User: The target is [Ribosomal protein bS18]-alanine N-acetyltransferase from Pseudomonadota, and the binder is a 92-residue minibinder.
Target sequence: MKIRLGLARAAEVPKVAAMARSLVEHGLPHTWDEQRLSRCLANSDYVVLVARDGKRVAGFAVMEFLEHRAHLSLMAVDAAFQGHGVGRALLRWLEETARTAGTFLIHLEVRAGNVDARKFYERVGFIEAGRRRRYYAGGEDAVRMARNIAVA
Starting binder: MSFSAEAEFLDIADSSISSVVPRILGVLDRMVQGGEPNAPVRQVLQELKRAFKDISKEEFLQRFGKHLKKQKGFNPRQQRRIVVLLSALLDQ
The structures and the binding outcomes here are all computed; plausible as they may be, none has been measured. The first step makes E47Y, L61F, R80H and D91T together. Is binding predicted to be lost?

Reply: Yes, binding is predicted to decline, and by a large margin, so the starting design stays the incumbent. In that design, the binder's R80, on its fifth helix, forms a salt bridge with the target's D45 and packs against the target's F65 and A101. On the fourth helix L61 rests on the target's T100, and near the end of the fifth D91 hydrogen-bonds to the target's W93. E47, on the third helix, has no lasting contact. The model gives no dependable placement for the edited binder, so its new contacts can't be read. Histidine is smaller than arginine and usually carries less positive charge, so R80H may weaken the pairing with D45, but with four edits made together none can be singled out.

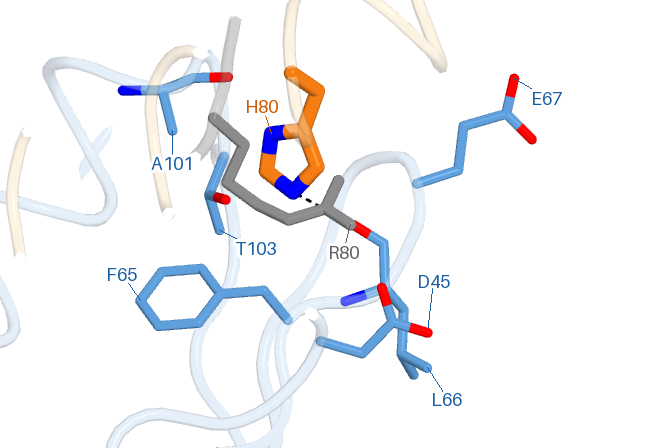
Close-up of R80H, with the old side chain in gray, the new one in orange and target residues including D45, F65 and A101 in blue. Dashes in these pictures mark polar contacts in a single prediction; the text follows the consensus of the predictions, so the two can differ.

User: Back on the starting design, the next step combines K57R, L61F, Q62R and D91S. Could these edits weaken the predicted interaction with the target?

Reply: Unlikely; the prediction is that they strengthen it, and all four are carried forward in a new incumbent. K57, on the fourth helix, only grazes the target's W93, whereas R57 packs against the target's E96 and forms a salt bridge with it. F61 keeps L61's contact with T100 and adds one with E96. S91 still hydrogen-bonds to W93 and now also touches the target's L5. R62 gains no steady contact, and the binder's E58 no longer crowds E96, a neighbor of like charge. The opposite charges of R57 and E96 plausibly help, though the step doesn't show how much each edit contributes.

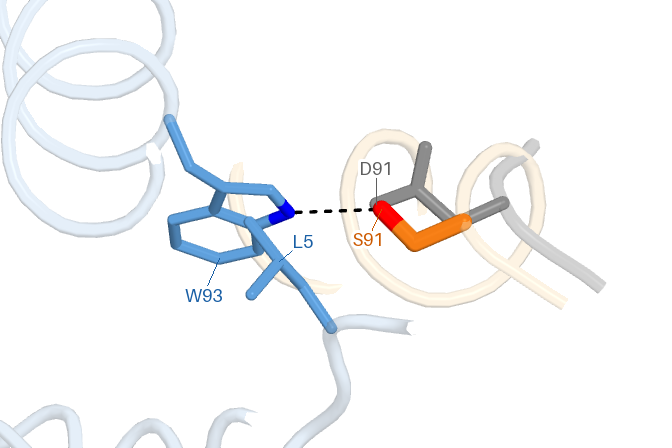
Close-up of D91S beside the target's L5 and W93.

User: Now R57E, E58Q, R80M and V84L go onto that incumbent. Would this be considered an affinity-maturing change?

Reply: No, it is predicted to erode affinity severely, and the incumbent stands. Before the step, R57 pairs with the target's E96, while R80 forms a salt bridge with D45, hydrogen-bonds to the backbone of S44 and packs on F65 and A101. V84, also on the fifth helix, sits against the target's L7, V47 and T97. E58 has no steady contact. The edited complex has no reliable modelled arrangement to compare. R57E would set an acid near the acidic E96, and R80M removes a positive charge near D45; either could plausibly hurt, but the step can't separate them from the other two edits.

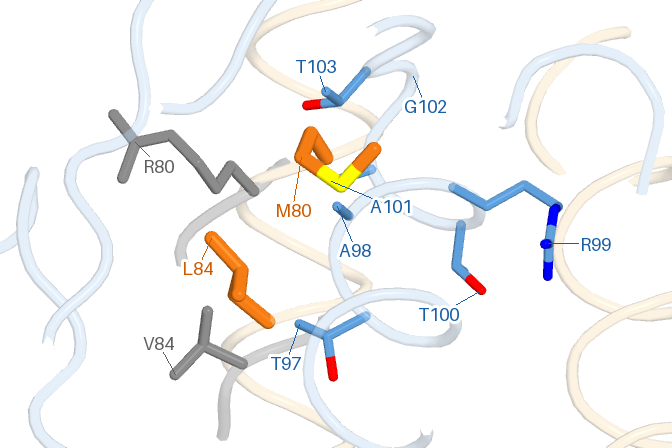
Close-up of R80M and V84L, with the variant laid onto the earlier design's pose, near target residues including T97, T100 and A101.

User: Next come R57Y, R77K, R81Y and Q92T. True or false: with these edits, the binder is no longer predicted to bind the target as well as the incumbent.

Reply: True; it is predicted to bind far less well, so none of the four is kept. In the incumbent, R77 on the fifth helix hydrogen-bonds to the target's S44 and forms a salt bridge with D45, and R57 has its own salt bridge with E96. R81 lies close to S44 and Q92, in the end loop, close to R4, both only lightly. The edited contacts can't be read with any confidence. R57Y gives up a positive charge facing E96, which may matter. R77K keeps its charge, so the result doesn't show whether lysine could serve at 77.

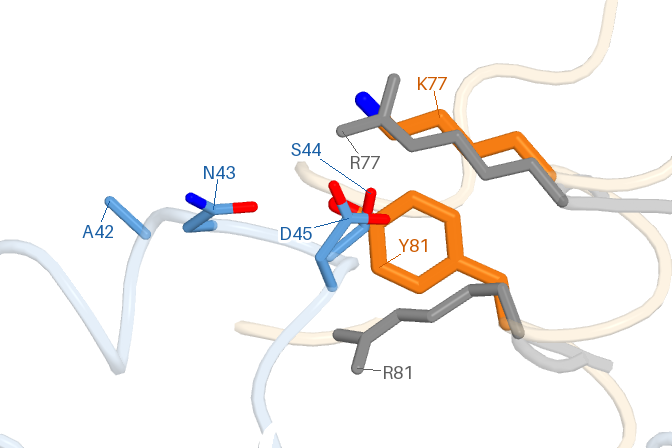
Close-up of R77K and R81Y near the target's A42, N43, S44 and D45.

User: R77Y is tried alone on the same incumbent. Is binding predicted to be lost with it?

Reply: Yes, a large decline is predicted, and R77 stays. This time a single edit accounts for the whole change. R77 hydrogen-bonds to the target's S44 and pairs its positive charge with the negative D45. Tyrosine is polar at its tip but uncharged, so it can't replace that salt bridge, which is the likeliest reason for the loss. The model doesn't settle on a credible position for Y77, so what it touches instead is unknown.

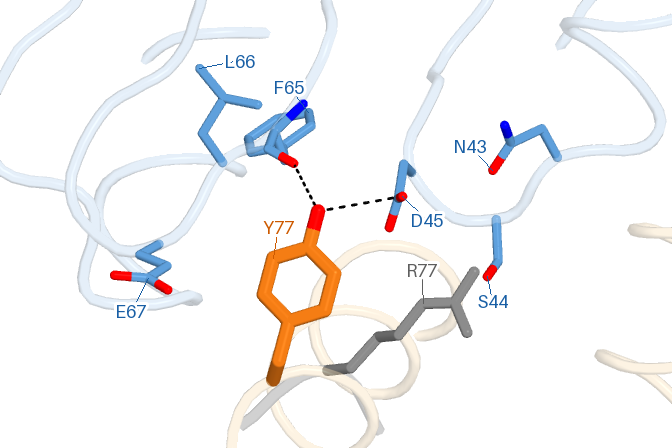
Close-up of R77Y near target residues including S44, D45 and F65.

User: The next single edit is S87N. Could it weaken the predicted interaction with the target?

Reply: Unlikely; it is predicted to strengthen it, and N87 joins the incumbent. S87, on the fifth helix, packs on the target's W93 and hydrogen-bonds to T97. N87 keeps both contacts and adds hydrogen bonds to E96 and to W93, including its backbone. Asparagine's side chain is longer than serine's and carries an amide, so it can probably satisfy more polar partners in this part of the target.

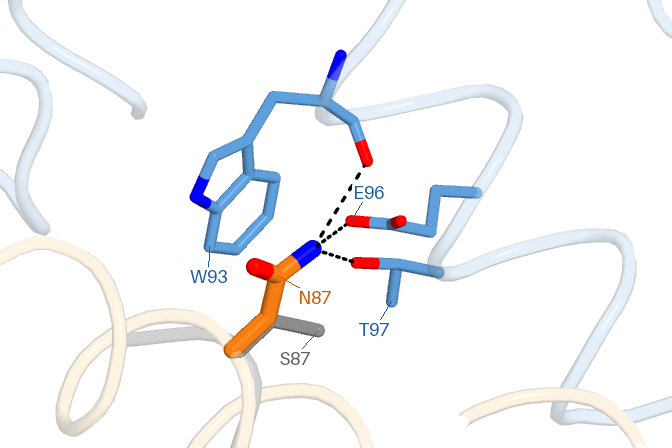
Close-up of S87N beside the target's W93, E96 and T97.

User: With N87 in place, K69F is tried at the far end of the fourth helix. Would it be considered an affinity-maturing change?

Reply: No, predicted affinity stays about flat, and K69 is retained. The lysine makes only light contact with the target's T100, A101 and G102, while the phenylalanine packs against A101. The swap trades a charged, flexible chain for an aromatic one, and the added packing brings no clear predicted gain. This spot appears to tolerate either.

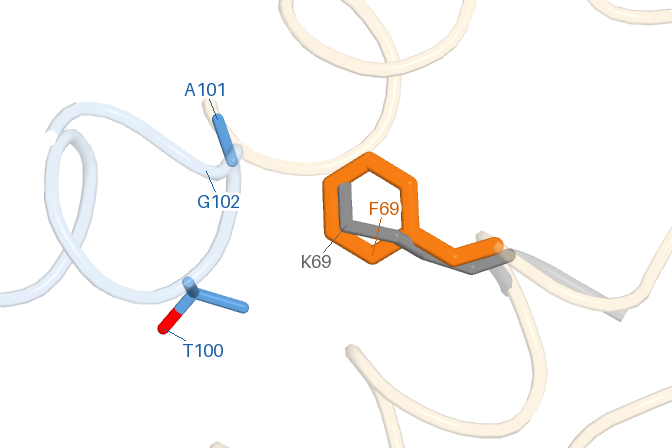
Close-up of K69F near the target's T100, A101 and G102.

User: The following step makes F61S, V83L and N87Y together. True or false: the binder is no longer predicted to bind as well as the incumbent.

Reply: True; predicted binding is far weaker, and all three edits are dropped. F61 packs on the target's E96 and T100, V83 on T97, T100 and A101, and N87 holds its hydrogen bonds around W93, E96 and T97. No trustworthy pose shows what replaces these. F61S swaps a large aromatic side chain for a small polar one, and N87Y removes the amide, so both plausibly cost contacts. Their shares, and that of V83L, remain unknown.

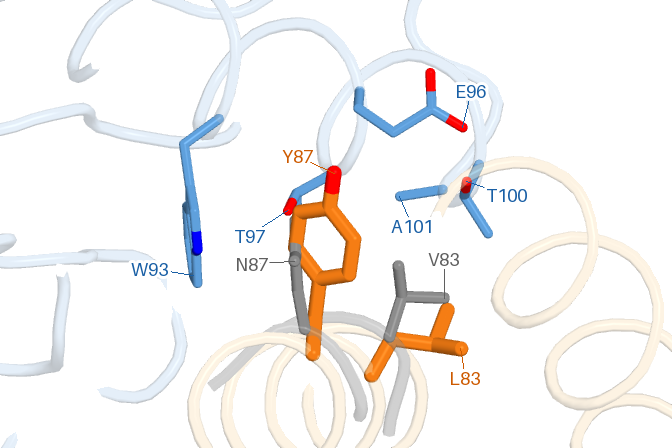
Close-up of N87Y and V83L near the target's W93, E96, T97, T100 and A101.

User: Q79K is next, on the fifth helix. Is binding predicted to be lost?

Reply: No, it is predicted to be preserved, at about the incumbent's level, and Q79 stays. Neither the glutamine nor the lysine makes steady contact with the target. The edit adds a positive charge, but with no target partner in reach, little change is unsurprising.

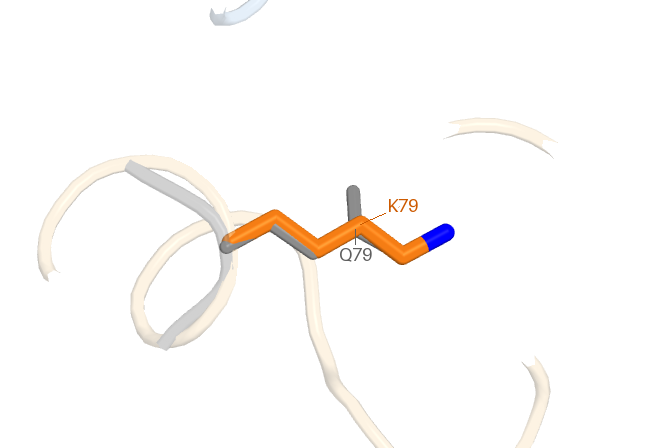
Close-up of Q79K, with no target residue close enough to be drawn.

User: S15E changes a loop residue of the binder. Could it weaken the predicted interaction with the target?

Reply: Unlikely; the interaction is predicted to stay about the same, and the incumbent keeps S15. Neither side chain has a steady contact with the target. Here the added charge is negative, and it too finds no partner across the interface, which fits the flat result.

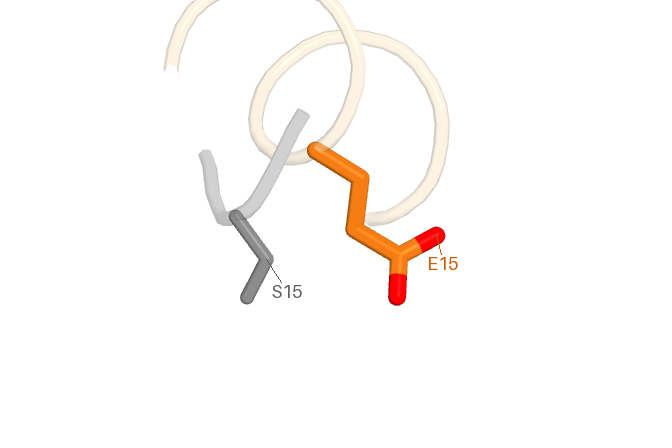
Close-up of S15E, with no target residue close enough to be drawn.

User: The next step returns to the interface with R57Q, V83Y, V84I and L85A. Would this be considered an affinity-maturing change?

Reply: No, a severe loss of affinity is predicted, and the incumbent is unchanged. R57 has its salt bridge with the target's E96. V83 packs on T97, T100 and A101, V84 on L7, V47 and T97, and L85 only brushes L7. How the edited side chains sit can't be told from the model. Glutamine is polar but uncharged, so R57Q would give up the charge pairing, and V83Y puts a much larger side chain where a compact one packs. Either might contribute, but the step isolates neither.

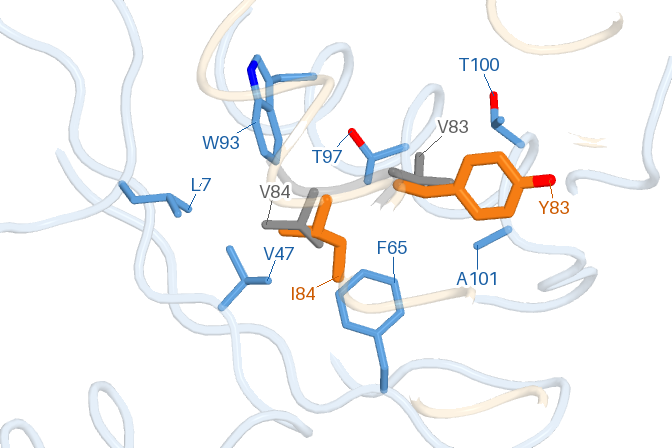
Close-up of V84I and V83Y near target residues including L7, V47, T97 and A101.

User: S91D restores the starting design's residue at 91, leaving everything else in the incumbent alone. True or false: the binder is no longer predicted to bind as well as the incumbent.

Reply: True; it is predicted to bind far less well, so S91 is kept. The contacts explain little of this, since serine and aspartate both hydrogen-bond to the target's W93. What differs is the negative charge, which may be unwelcome here, though the size of the drop remains unexplained. The comparison does show that, in this incumbent, the predictions clearly prefer serine to aspartate at 91.

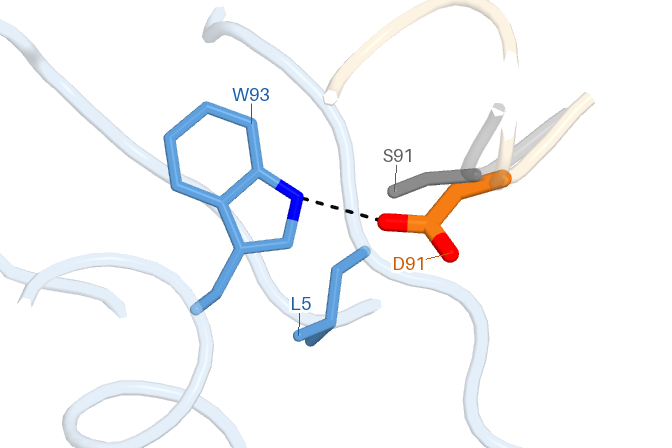
Close-up of S91D beside the target's L5 and W93.

User: Now V21I on the second helix, L48I on the third and N75T in a loop are made together. Is binding predicted to be lost?

Reply: No, it is predicted to improve, and all three edits enter the incumbent. None of these positions touches the target steadily, before or after. The one gain at the interface is elsewhere, where the binder's R81 now packs on the target's S44. That is thin evidence for a cause. The edits might act through the binder's own fold, but the contacts don't show it, and the credit can't be divided.

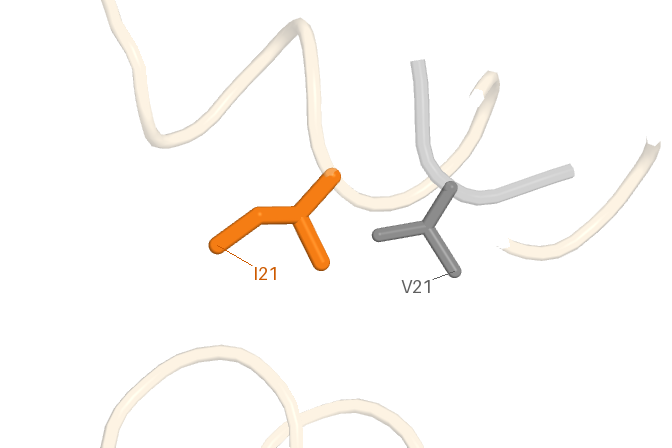
Close-up of V21I, with no target residue close enough to be drawn.

User: On this newer incumbent, the step is R57M, R77Y, R80A and R81L. Could these edits weaken the predicted interaction with the target?

Reply: Yes, they are predicted to weaken it greatly, and all four arginines stay. R57 pairs with the target's E96, R77 and R80 both form salt bridges with D45, and R81 packs on S44. R80 also hydrogen-bonds to the backbone of S44 and packs on F65 and A101. The model offers no firm view of the edited interface. Every edit removes a positive charge, and several of those charges face acids, a likely source of trouble. R77Y was already predicted to be very damaging alone in an earlier incumbent, so the others' shares stay open.

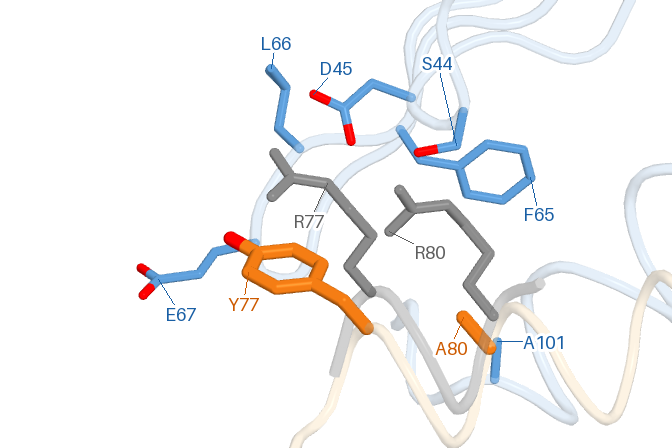
Close-up of R77Y and R80A, with the variant laid onto the earlier design's pose, near target residues including S44, D45, F65 and A101.

User: F61L restores the original leucine at 61. Would it be considered an affinity-maturing change?

Reply: No, it is predicted to erode affinity, a plain loss though not among the largest, and F61 stays. Leucine still packs on the target's E96 and T100, but the surroundings shift. R57 no longer packs on E96, V83 loses A101, and N87 loses its hydrogen bond to the backbone of W93. E58 gains a salt bridge with the target's R92 but again sits close to E96, an acid near an acid. Leucine is smaller and lacks the aromatic ring, so it may hold this area less well.

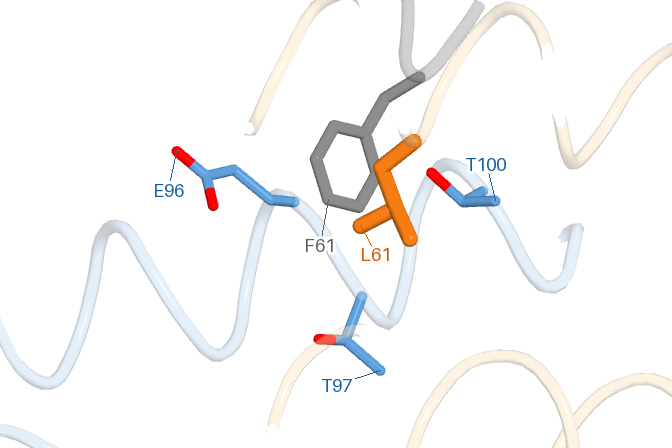
Close-up of F61L near the target's E96, T97 and T100.

User: I12M alters another loop residue. True or false: the binder is no longer predicted to bind as well as the incumbent.

Reply: False; it is predicted to bind about equally well, and I12 is kept. Neither isoleucine nor methionine has a steady contact with the target. Both are hydrophobic, so the exchange is mild, in keeping with the flat result.

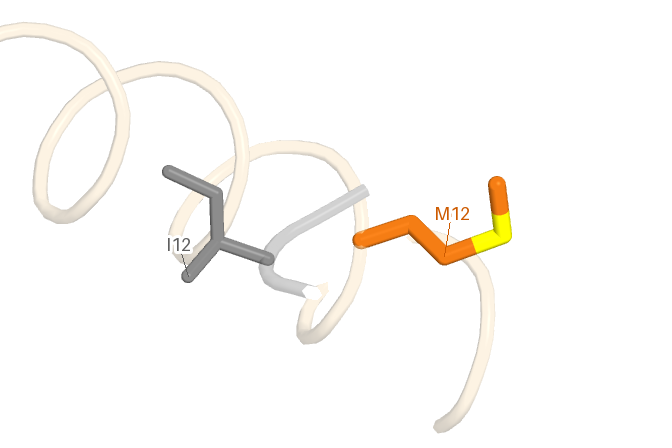
Close-up of I12M, with the old binder laid onto the new pose and no target residue close enough to be drawn.

User: Which design does that leave as the overall best?

Reply: The incumbent from the V21I, L48I and N75T step, which also carries K57R, L61F, Q62R, D91S and S87N. It is predicted to bind far better than the starting design.
Final binder: MSFSAEAEFLDIADSSISSVIPRILGVLDRMVQGGEPNAPVRQVLQEIKRAFKDISREEFFRRFGKHLKKQKGFTPRQQRRIVVLLNALLSQ

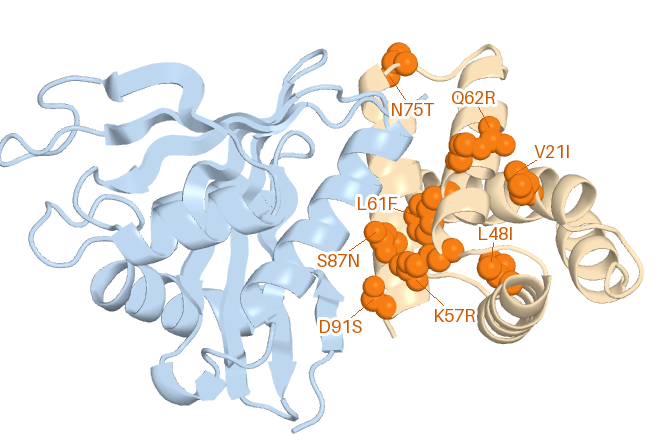
The whole final complex, with the target in pale blue, the binder in pale orange and the side chains that differ from the start as orange spheres.

User: What does this target want from a binder, then?

Reply: The predictions favor a binder whose fourth and fifth helices carry the interface, with positive charge placed against the target's acids. The clearest case is 77, where arginine pairs with D45 and tyrosine alone is predicted to be very damaging; lysine there was only tried among other edits. Arginine also looks well suited to 80, facing D45, and to 57, facing E96, but its replacements at both came only in combinations, so that advice is less certain. The same caution covers R81 beside S44.

At 61, the predictions favor phenylalanine over leucine against E96 and T100. At 87 they favor asparagine over serine, for its hydrogen bonds around W93, E96 and T97. At 91 they favor small, uncharged serine over aspartate, for reasons the contacts don't settle. V83 and V84 fit a hydrophobic patch including L7, V47 and A101, and keeping them is sensible, though no step tests either alone.

Position 69 accepts lysine or phenylalanine, and the single edits at 12, 15 and 79, away from the target, change little. Distance doesn't guarantee neutrality, though, as the combined edits at 21, 48 and 75 are predicted to help. What the predictions advise against most clearly is losing the charge at 77, putting an acid at 91 or trimming the aromatic ring at 61.